Engineer: The target is a DUF4440 domain-containing protein from Sphingobium: MMQDLETMLEQRGGERRAALIAQDRHALEDLLADDLIHVHASGAVQNKGEFLTYALEVMRFVDIAQHEAAVRPAGDNGAIVSGAVTTSLMRRATGEQLTSRTFATQVWRRESGGLWRQVAYHATRLP

The starting binder is a nanobody, numbered sequentially along its chain: QVQLVESGGGLVQSGDSLRLSCTASGRDVDWGIMGWYRQAPGKRRELVADISKDGSTKYADSVKGRFTISRDNTKDTVYLQMNSLKPEDTAVYYCNAFLDRKLRDYWGKGTQVTVSS

In silico complex, binder last:
């Protein structure tokens, strides 16, 4: 059964959010491209390894809400997903709880074997 | 390499004061929030006070009015002035700093504060 691009990327985005909350390294390894660039609302820039360390060892993702994601194709093997994201986090080292409201632009790429992986995530802070 | 070094702990009597210092070192660092945590034997580590880059502070209820946190960004140093010390303040005091550019916590090795009655 074929899914359209929007349904596919909504599903992959949901899997990414669930994997972050569940701390599922294997799922995250499969969802993220090896050349990932992740830009946080703070301006910090991370590659895949650094982001996995952040997500699995530095922060605990408590909840992630994607609001009204827009999905746009970017050629046959590319897609852009954009929308507001509310993230509830806890610093593992101190127990400090944080809430982040951002507008995020994501780039997904269809790779060999037909699997879509995230190649970029870029967040800006919302008031 | 990033390091946090605490100093100023010791043995004092109830009612005394102590001043703790924590100096952060490292090349090309821009420290975010810095703070003091403490852990008494058999207890969980707890926040004592923290201070953001802009000087905003937060204190544990048990130390409000007695302790004052401050920072000197030119020396990358955070201070904890502890007045009117009580035996309940006895703990190992740890410096913590979060480095926004690395999105990581750093901890000092701790300094002992012992308050005898």
């Amino acid at each position: 059964m074929m899914q359209d691009l929007e349904t596919m990327l909504e599903q992959r985005g949901g899997e990414r959010r669930a994997a972050l909350i569940a701390q599922d390294r294997h799922a995250l390894e499969d969802l993220l491209a090896d050349d990932l660039i992740h830009v946080h609302a703070s301006g910090a820039v991370q590659n895949k390894g650094e982001f996995l360390t952040y997500a699995l060892e530095v922060m605990r993702f408590v909840d992630i809400a994607q609001h009204e994601a827009a999905v746009r194709p970017a050629g046959d093997n590319g897609a852009i997903v954009s929308g507001a994201v509310t993230t509830s986090l806890m610093r593992r080292a101190t127990g400090e709880q944080l809430t982040s409201r951002t507008f995020a632009t994501q780039v997904w790429r269809r790779e060999s074997g037909g699997l879509w992986r995230q190649v970029a995530y870029h967040a800006t802070r919302l008031p | 390499q990033v390091q946090l070094v605490e100093s100023g702990g010791g043995l004092v009597q109830s009612g005394d004061s102590l001043r703790l210092s924590c100096t952060a070192s490292g090349r090309d660092v821009d420290w975010g929030i810095m703070g003091w945590y403490r852990q008494a034997p058999g207890k969980r580590r707890e926040l004592v006070a923290d201070i953001s880059k802009d000087g905003s502070t937060k204190y544990a209820d048990s130390v409000k009015g007695r302790f004052t946190i401050s920072r000197d960004n030119t020396k990358d140093t955070v201070y904890l002035q502890m007045n009117s010390l009580k035996p309940e303040d006895t703990a190992v005091y740890y410096c913590n700093a979060f480095l926004d550019r690395k999105l990581r916590d750093y901890w000092g090795k701790g300094t002992q504060v012992t308050v005898s009655s």

Analyst: All structures and binding effects here come from computer prediction, not laboratory measurement.

Engineer: If the D105L mutant were built, would it beat the starting binder?

Analyst: Probably not; it is predicted to fall short. The binder's D105, in the CDR3 loop, forms a salt bridge with the target's R91 and rests against A93. With leucine, the nanobody has no reliable placement on the target. Leucine is similar in size but uncharged, which suggests the charge matters.

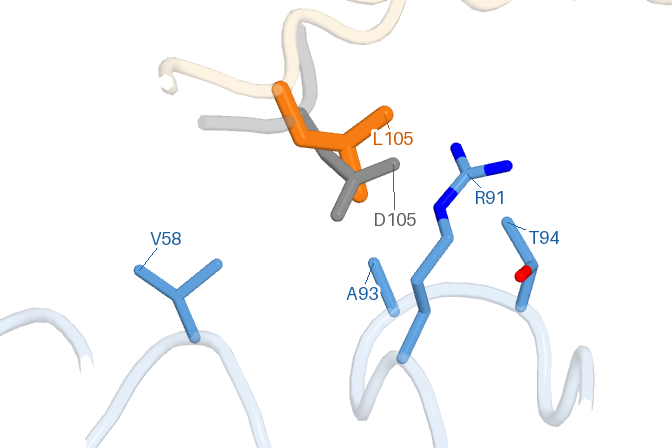
D105L on the earlier pose near the target's R91 and A93, with the old side chain gray, the new one orange and target residues blue. Throughout, dashed lines are the polar contacts of just the one model drawn; the text follows the consensus of the predictions, so the two can differ.

Engineer: Is the D105Y version a better binder than the starting design?

Analyst: No, it is predicted to be poorer, and its position is uncertain. Tyrosine can hydrogen bond or stack with arginine, but this bulky, neutral ring apparently cannot replace the salt bridge to the target's R91.

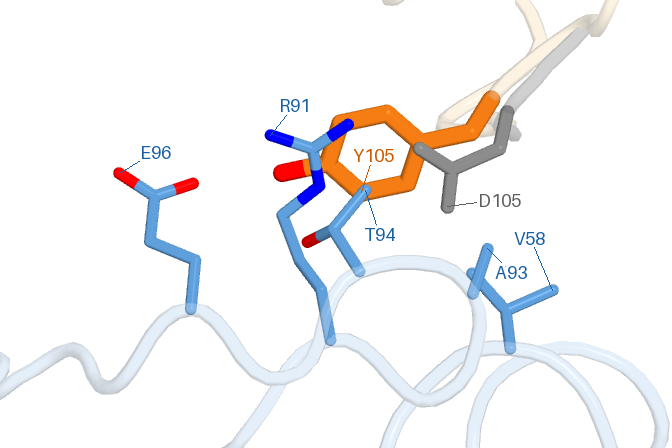
D105Y on the earlier pose, near the target's R91, A93 and T94.

Engineer: Is D100Y with L103I and R104Y stronger, weaker or unchanged?

Analyst: Weaker, by prediction. In the starting CDR3, L103 nestles against the target's H40, A44, Q46 and Y54, while D100 only grazes the target's S42 and A44, and R104 its V58. The mutant has no dependable pose. Isoleucine branches closer to the backbone and may fit poorly, but the added tyrosines could also be responsible.

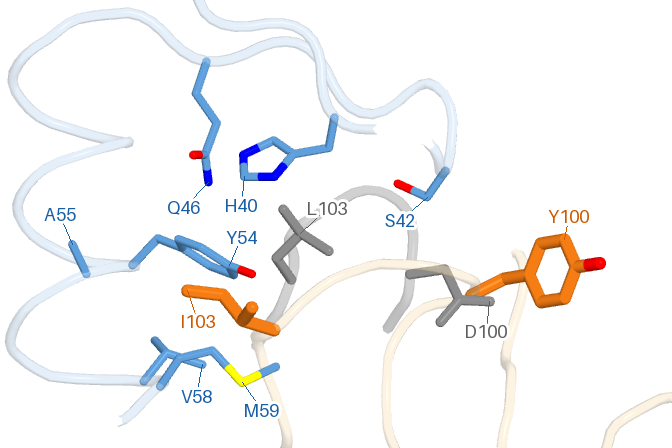
L103I and D100Y on the earlier pose, near the target's H40, S42, Q46 and Y54.

Engineer: I'm thinking about D105N. Worth it?

Analyst: Probably not; binding is predicted to fall, with no clear docking position. Asparagine keeps nearly the shape of aspartate and can still hydrogen bond, but it is neutral. That points more directly to the charge pairing with the target's R91.

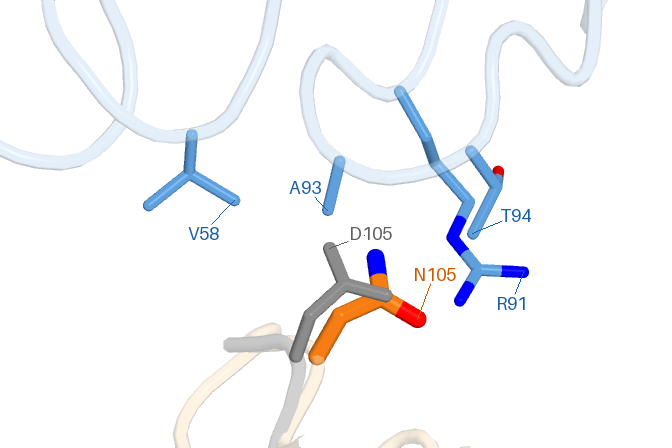
D105N on the earlier pose, near the target's R91 and A93.

Engineer: Would a D105G mutant outdo the starting design?

Analyst: Probably not; weaker binding is expected, and the model cannot place it with confidence. Glycine leaves no side chain to meet the target's R91 or A93, and may loosen the loop too.

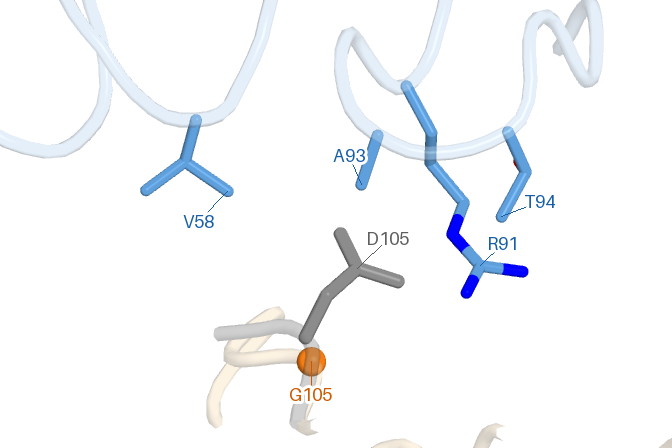
D105G on the earlier pose, near the target's R91, A93 and T94.

Engineer: Does combining F98E, R101S and D105E make a better binder?

Analyst: No, a poorer one is predicted, without a settled pose. The binder's F98, also in CDR3, normally lies against the target's M59 and R91, while R101 just brushes the target's A44. Glutamate at 105 keeps the charge with a longer reach, and glutamate at 98 replaces a hydrophobic ring with a charge. The combination cannot show which mutation hurts.

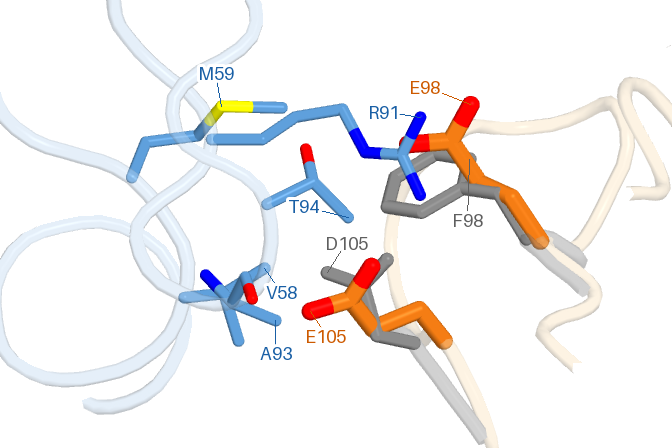
D105E and F98E on the earlier pose, near the target's M59, R91 and A93.

Engineer: Where does F98A alone belong: stronger, weaker or no change?

Analyst: Predicted weaker, with no trustworthy arrangement of the complex. Phenylalanine offers a broad face to the target's M59 and the long side chain of R91. Alanine's methyl group is probably too small to cover them.

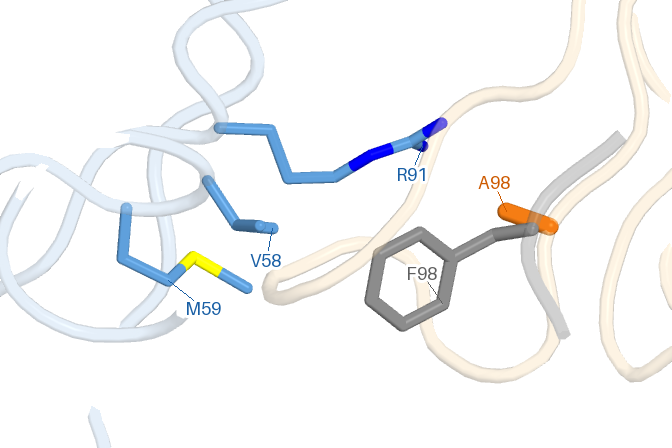
F98A on the earlier pose, near the target's V58, M59 and R91.

Engineer: Is F98G worth making?

Analyst: Probably not; a drop in binding is expected, and the docking is again uncertain. Glycine removes the whole side chain that meets the target's M59 and R91, consistent with a need for the ring.

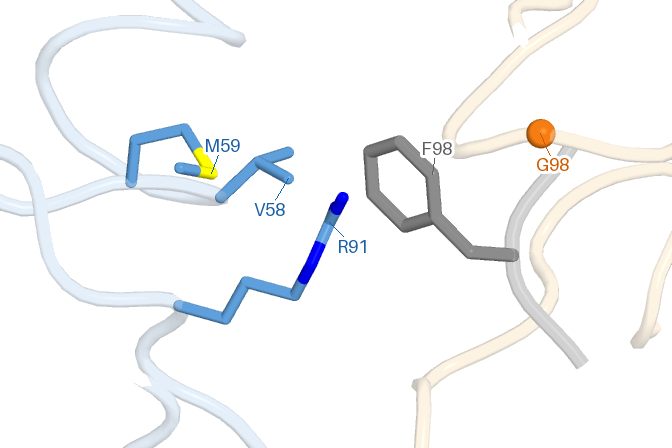
F98G near the target's V58, M59 and R91.

Engineer: Suppose F98D were built. Would it beat the starting design?

Analyst: Probably not; it is predicted to bind less well and finds no convincing position. An acid near the target's R91 might seem attractive, but aspartate is short and a poor partner for its M59. This spot appears to need nonpolar surface more than charge.

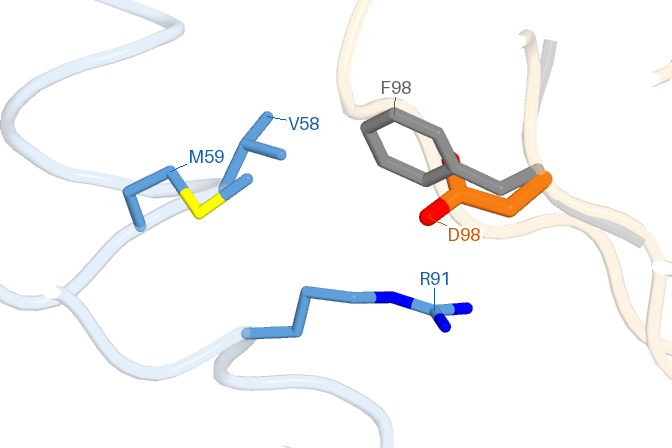
F98D on the earlier pose, near the target's M59 and R91.

Engineer: Is the version with F98Y, R104N and D105Y a better binder?

Analyst: No, the prediction is poorer binding and an unresolved pose. The binder keeps a ring at 98 but loses the acid that pairs with the target's R91. D105Y is already unfavorable alone, so this says little about F98Y or R104N.

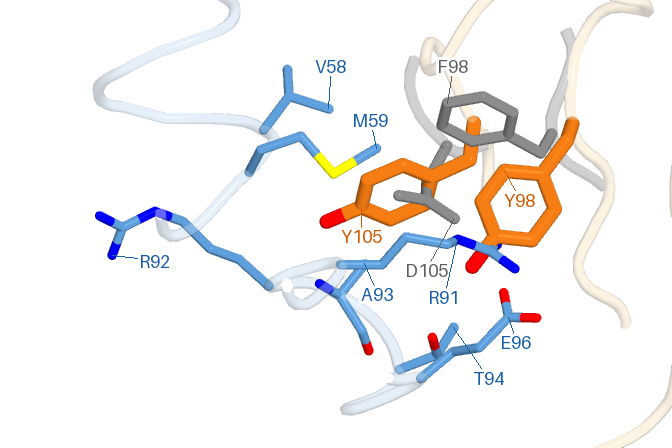
D105Y and F98Y on the earlier pose, near the target's M59, R91 and A93.

Engineer: How would you sort L103Y: stronger, weaker or unchanged?

Analyst: Weaker, according to the model, which cannot settle on a placement. Leucine fits against the target's H40, A44, Q46 and Y54, and tyrosine's rigid ring may be too bulky for that space.

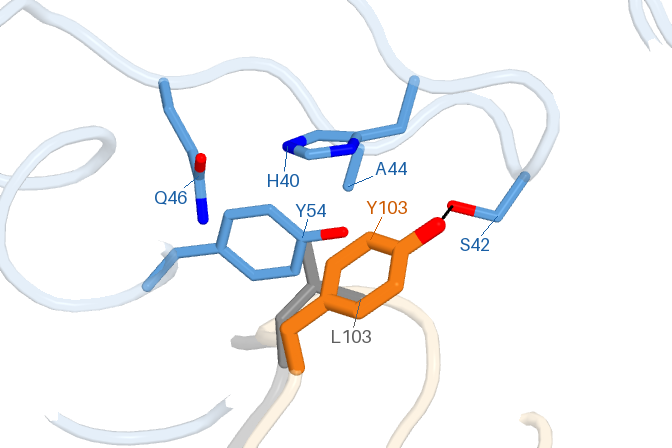
L103Y near the target's H40, A44, Q46 and Y54.

Engineer: What about R101N, L103K and D105Y together? Worth it?

Analyst: Not for binding; about the same strength is expected, but in a different pose. The binder's K103 now touches the target's I21, leaving the H40 and Y54 patch. Its Y105 lies against the target's R60, V62 and M90 instead of R91, and its N101 makes no lasting contact. So the tie does not show that the original site tolerates these mutations. The starting binder remains the best design so far.

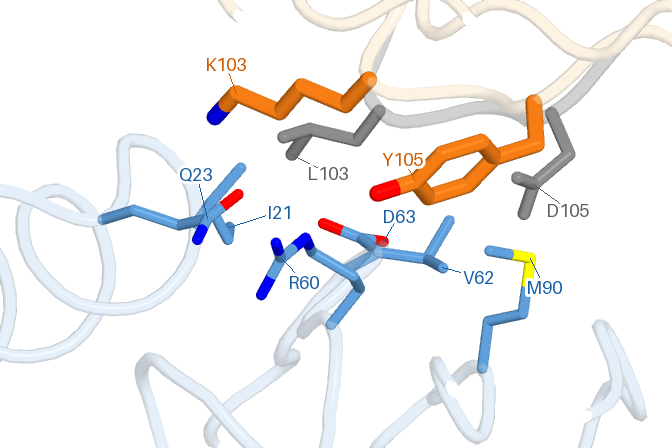
L103K and D105Y, with the old binder laid onto the new pose, near the target's I21, R60, V62 and M90.

Engineer: Would D100G beat the best design so far?

Analyst: Probably not; it is predicted to do worse, with no well-defined pose. The binder's D100 only skims the target's S42 and A44, so contacts hardly explain this. Glycine may make CDR3 too flexible.

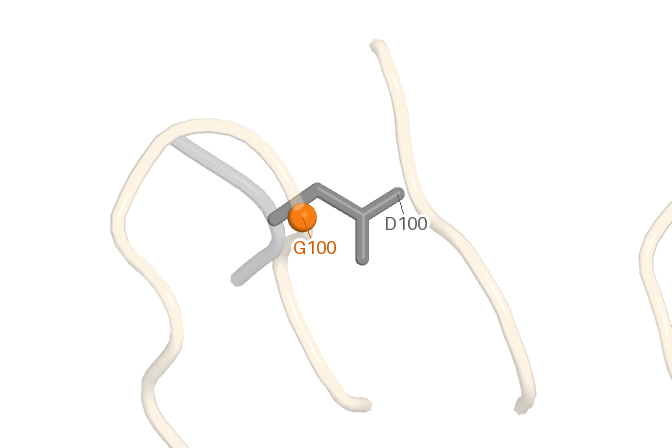
D100G, with no target residue close enough to be drawn.

Engineer: Do K58Q, R101L and L103I give a better binder?

Analyst: No, a poorer one in the prediction, and its placement is unreliable. The binder's K58, in CDR2, makes only glancing contact with the target's E96, as its R101 does with A44. The mutant removes both positive charges and alters the fit at 103. Isoleucine there is again a suspect, but it is never tested alone.

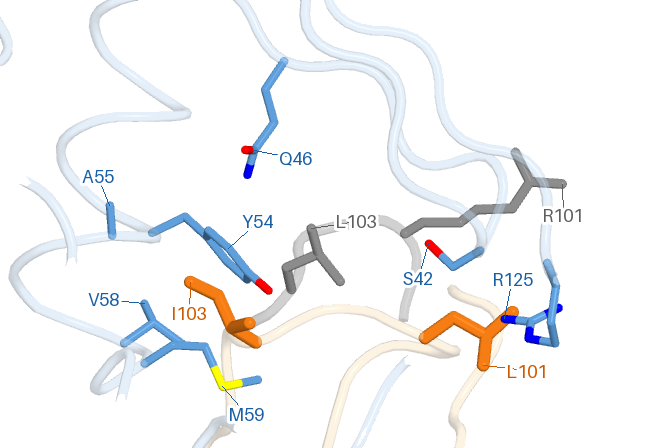
L103I and R101L on the earlier pose, near the target's S42, Q46 and Y54.

Engineer: Stronger, weaker or no change for I33S with D100E and L103M?

Analyst: Far stronger, by prediction, and it becomes the best design so far. In CDR1, the binder's I33 has only marginal contact with the target's R91, whereas S33 hydrogen bonds to the target's E96. The binder's E100 gains a hydrogen bond involving backbone with the target's S42. Its M103 sits against the target's H40, A44 and Y54, though no longer Q46. New polar contacts and a more adaptable hydrophobic side chain could all help, and this mutant cannot divide the credit.

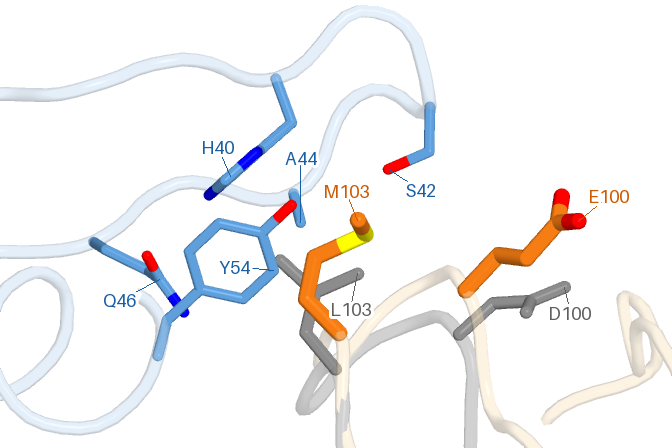
L103M and D100E near the target's H40, S42, A44 and Y54.

Engineer: On that new design, is going back with M103L worth it?

Analyst: Probably not; binding is predicted to decline, so methionine stays. This isolates position 103 and shows that methionine contributes in this design. Both side chains touch the target's H40, A44 and Y54, so the contact partners do not explain the difference. The flexible, unbranched methionine may simply mold to them better.

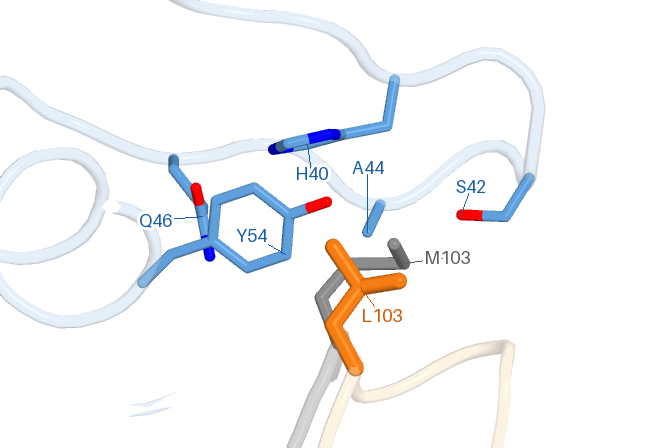
M103L near the target's H40, A44 and Y54.

Engineer: If S33K were built, would it beat the best design so far?

Analyst: Most likely, yes; it is predicted to bind better and is carried forward. The binder's serine hydrogen bonds to the target's E96, while lysine lies along that residue and forms a salt bridge with it. A close approach between the binder's D50, in CDR2, and the similarly charged E96 also disappears in this model. A long, positive side chain plausibly suits that acidic spot.

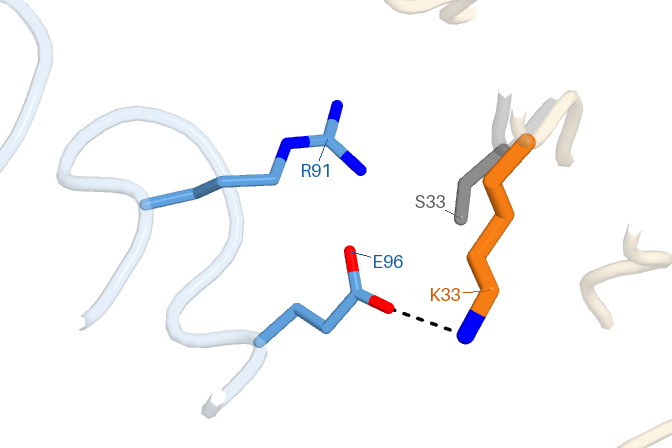
S33K near the target's R91 and E96.

Engineer: Does adding L99D make a better binder?

Analyst: Yes, a better one is predicted, and the mutation is kept. Neither leucine nor aspartate at this CDR3 position makes persistent contact with the target, so contacts do not explain the gain. An effect on loop shape or overall charge is possible, but speculative.

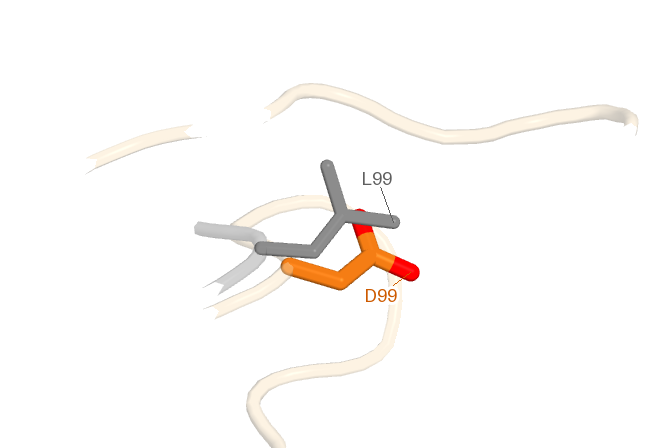
L99D, with no target residue near enough to be drawn.

Engineer: Which design is best overall?

Analyst: The one carrying I33K, L99D, D100E and L103M relative to the start. It is predicted to bind far better than the starting nanobody, with a confidently modelled interface.

Its sequence is: QVQLVESGGGLVQSGDSLRLSCTASGRDVDWGKMGWYRQAPGKRRELVADISKDGSTKYADSVKGRFTISRDNTKDTVYLQMNSLKPEDTAVYYCNAFDERKMRDYWGKGTQVTVSS

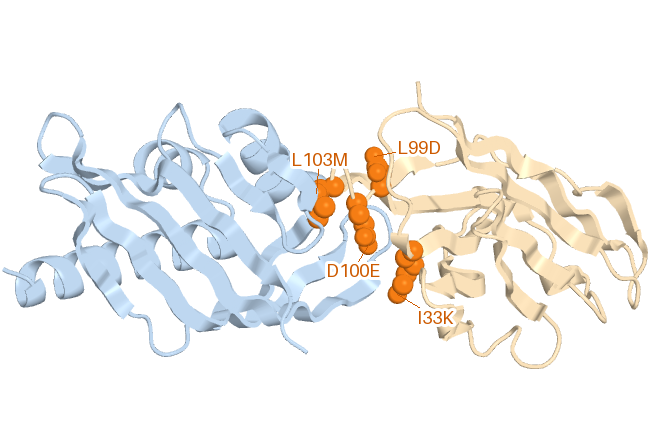
The whole final complex, with the target pale blue, the binder pale orange and side chains that differ from the start as orange spheres.

Engineer: What does this target want from a binder?

Analyst: The predictions favor a CDR3 that surrounds the target's R91. The binder's D105 supplies a salt bridge, N96 a hydrogen bond, and F98 an aromatic face that also covers the target's M59. The binder's framework residues Y37 and W107 rest against the target's T94, with W107 also reaching A93, although neither they nor N96 are varied here.

At the target's H40, A44 and Y54, the predictions favor a flexible hydrophobic side chain at binder position 103, with methionine ahead of leucine. For the target's E96, they favor lysine at 33 over serine. The binder's D50 is close to E96 again in the final model, a possible remaining repulsion. Glutamate at 100 accompanies a backbone hydrogen bond with the target's S42, though its own contribution is not isolated, and aspartate at 99 is favored without a direct contact.

In this pose, the predictions argue against removing the negative charge at 105, putting a small or acidic residue at 98, using glycine at 100, or placing a bulky tyrosine at 103.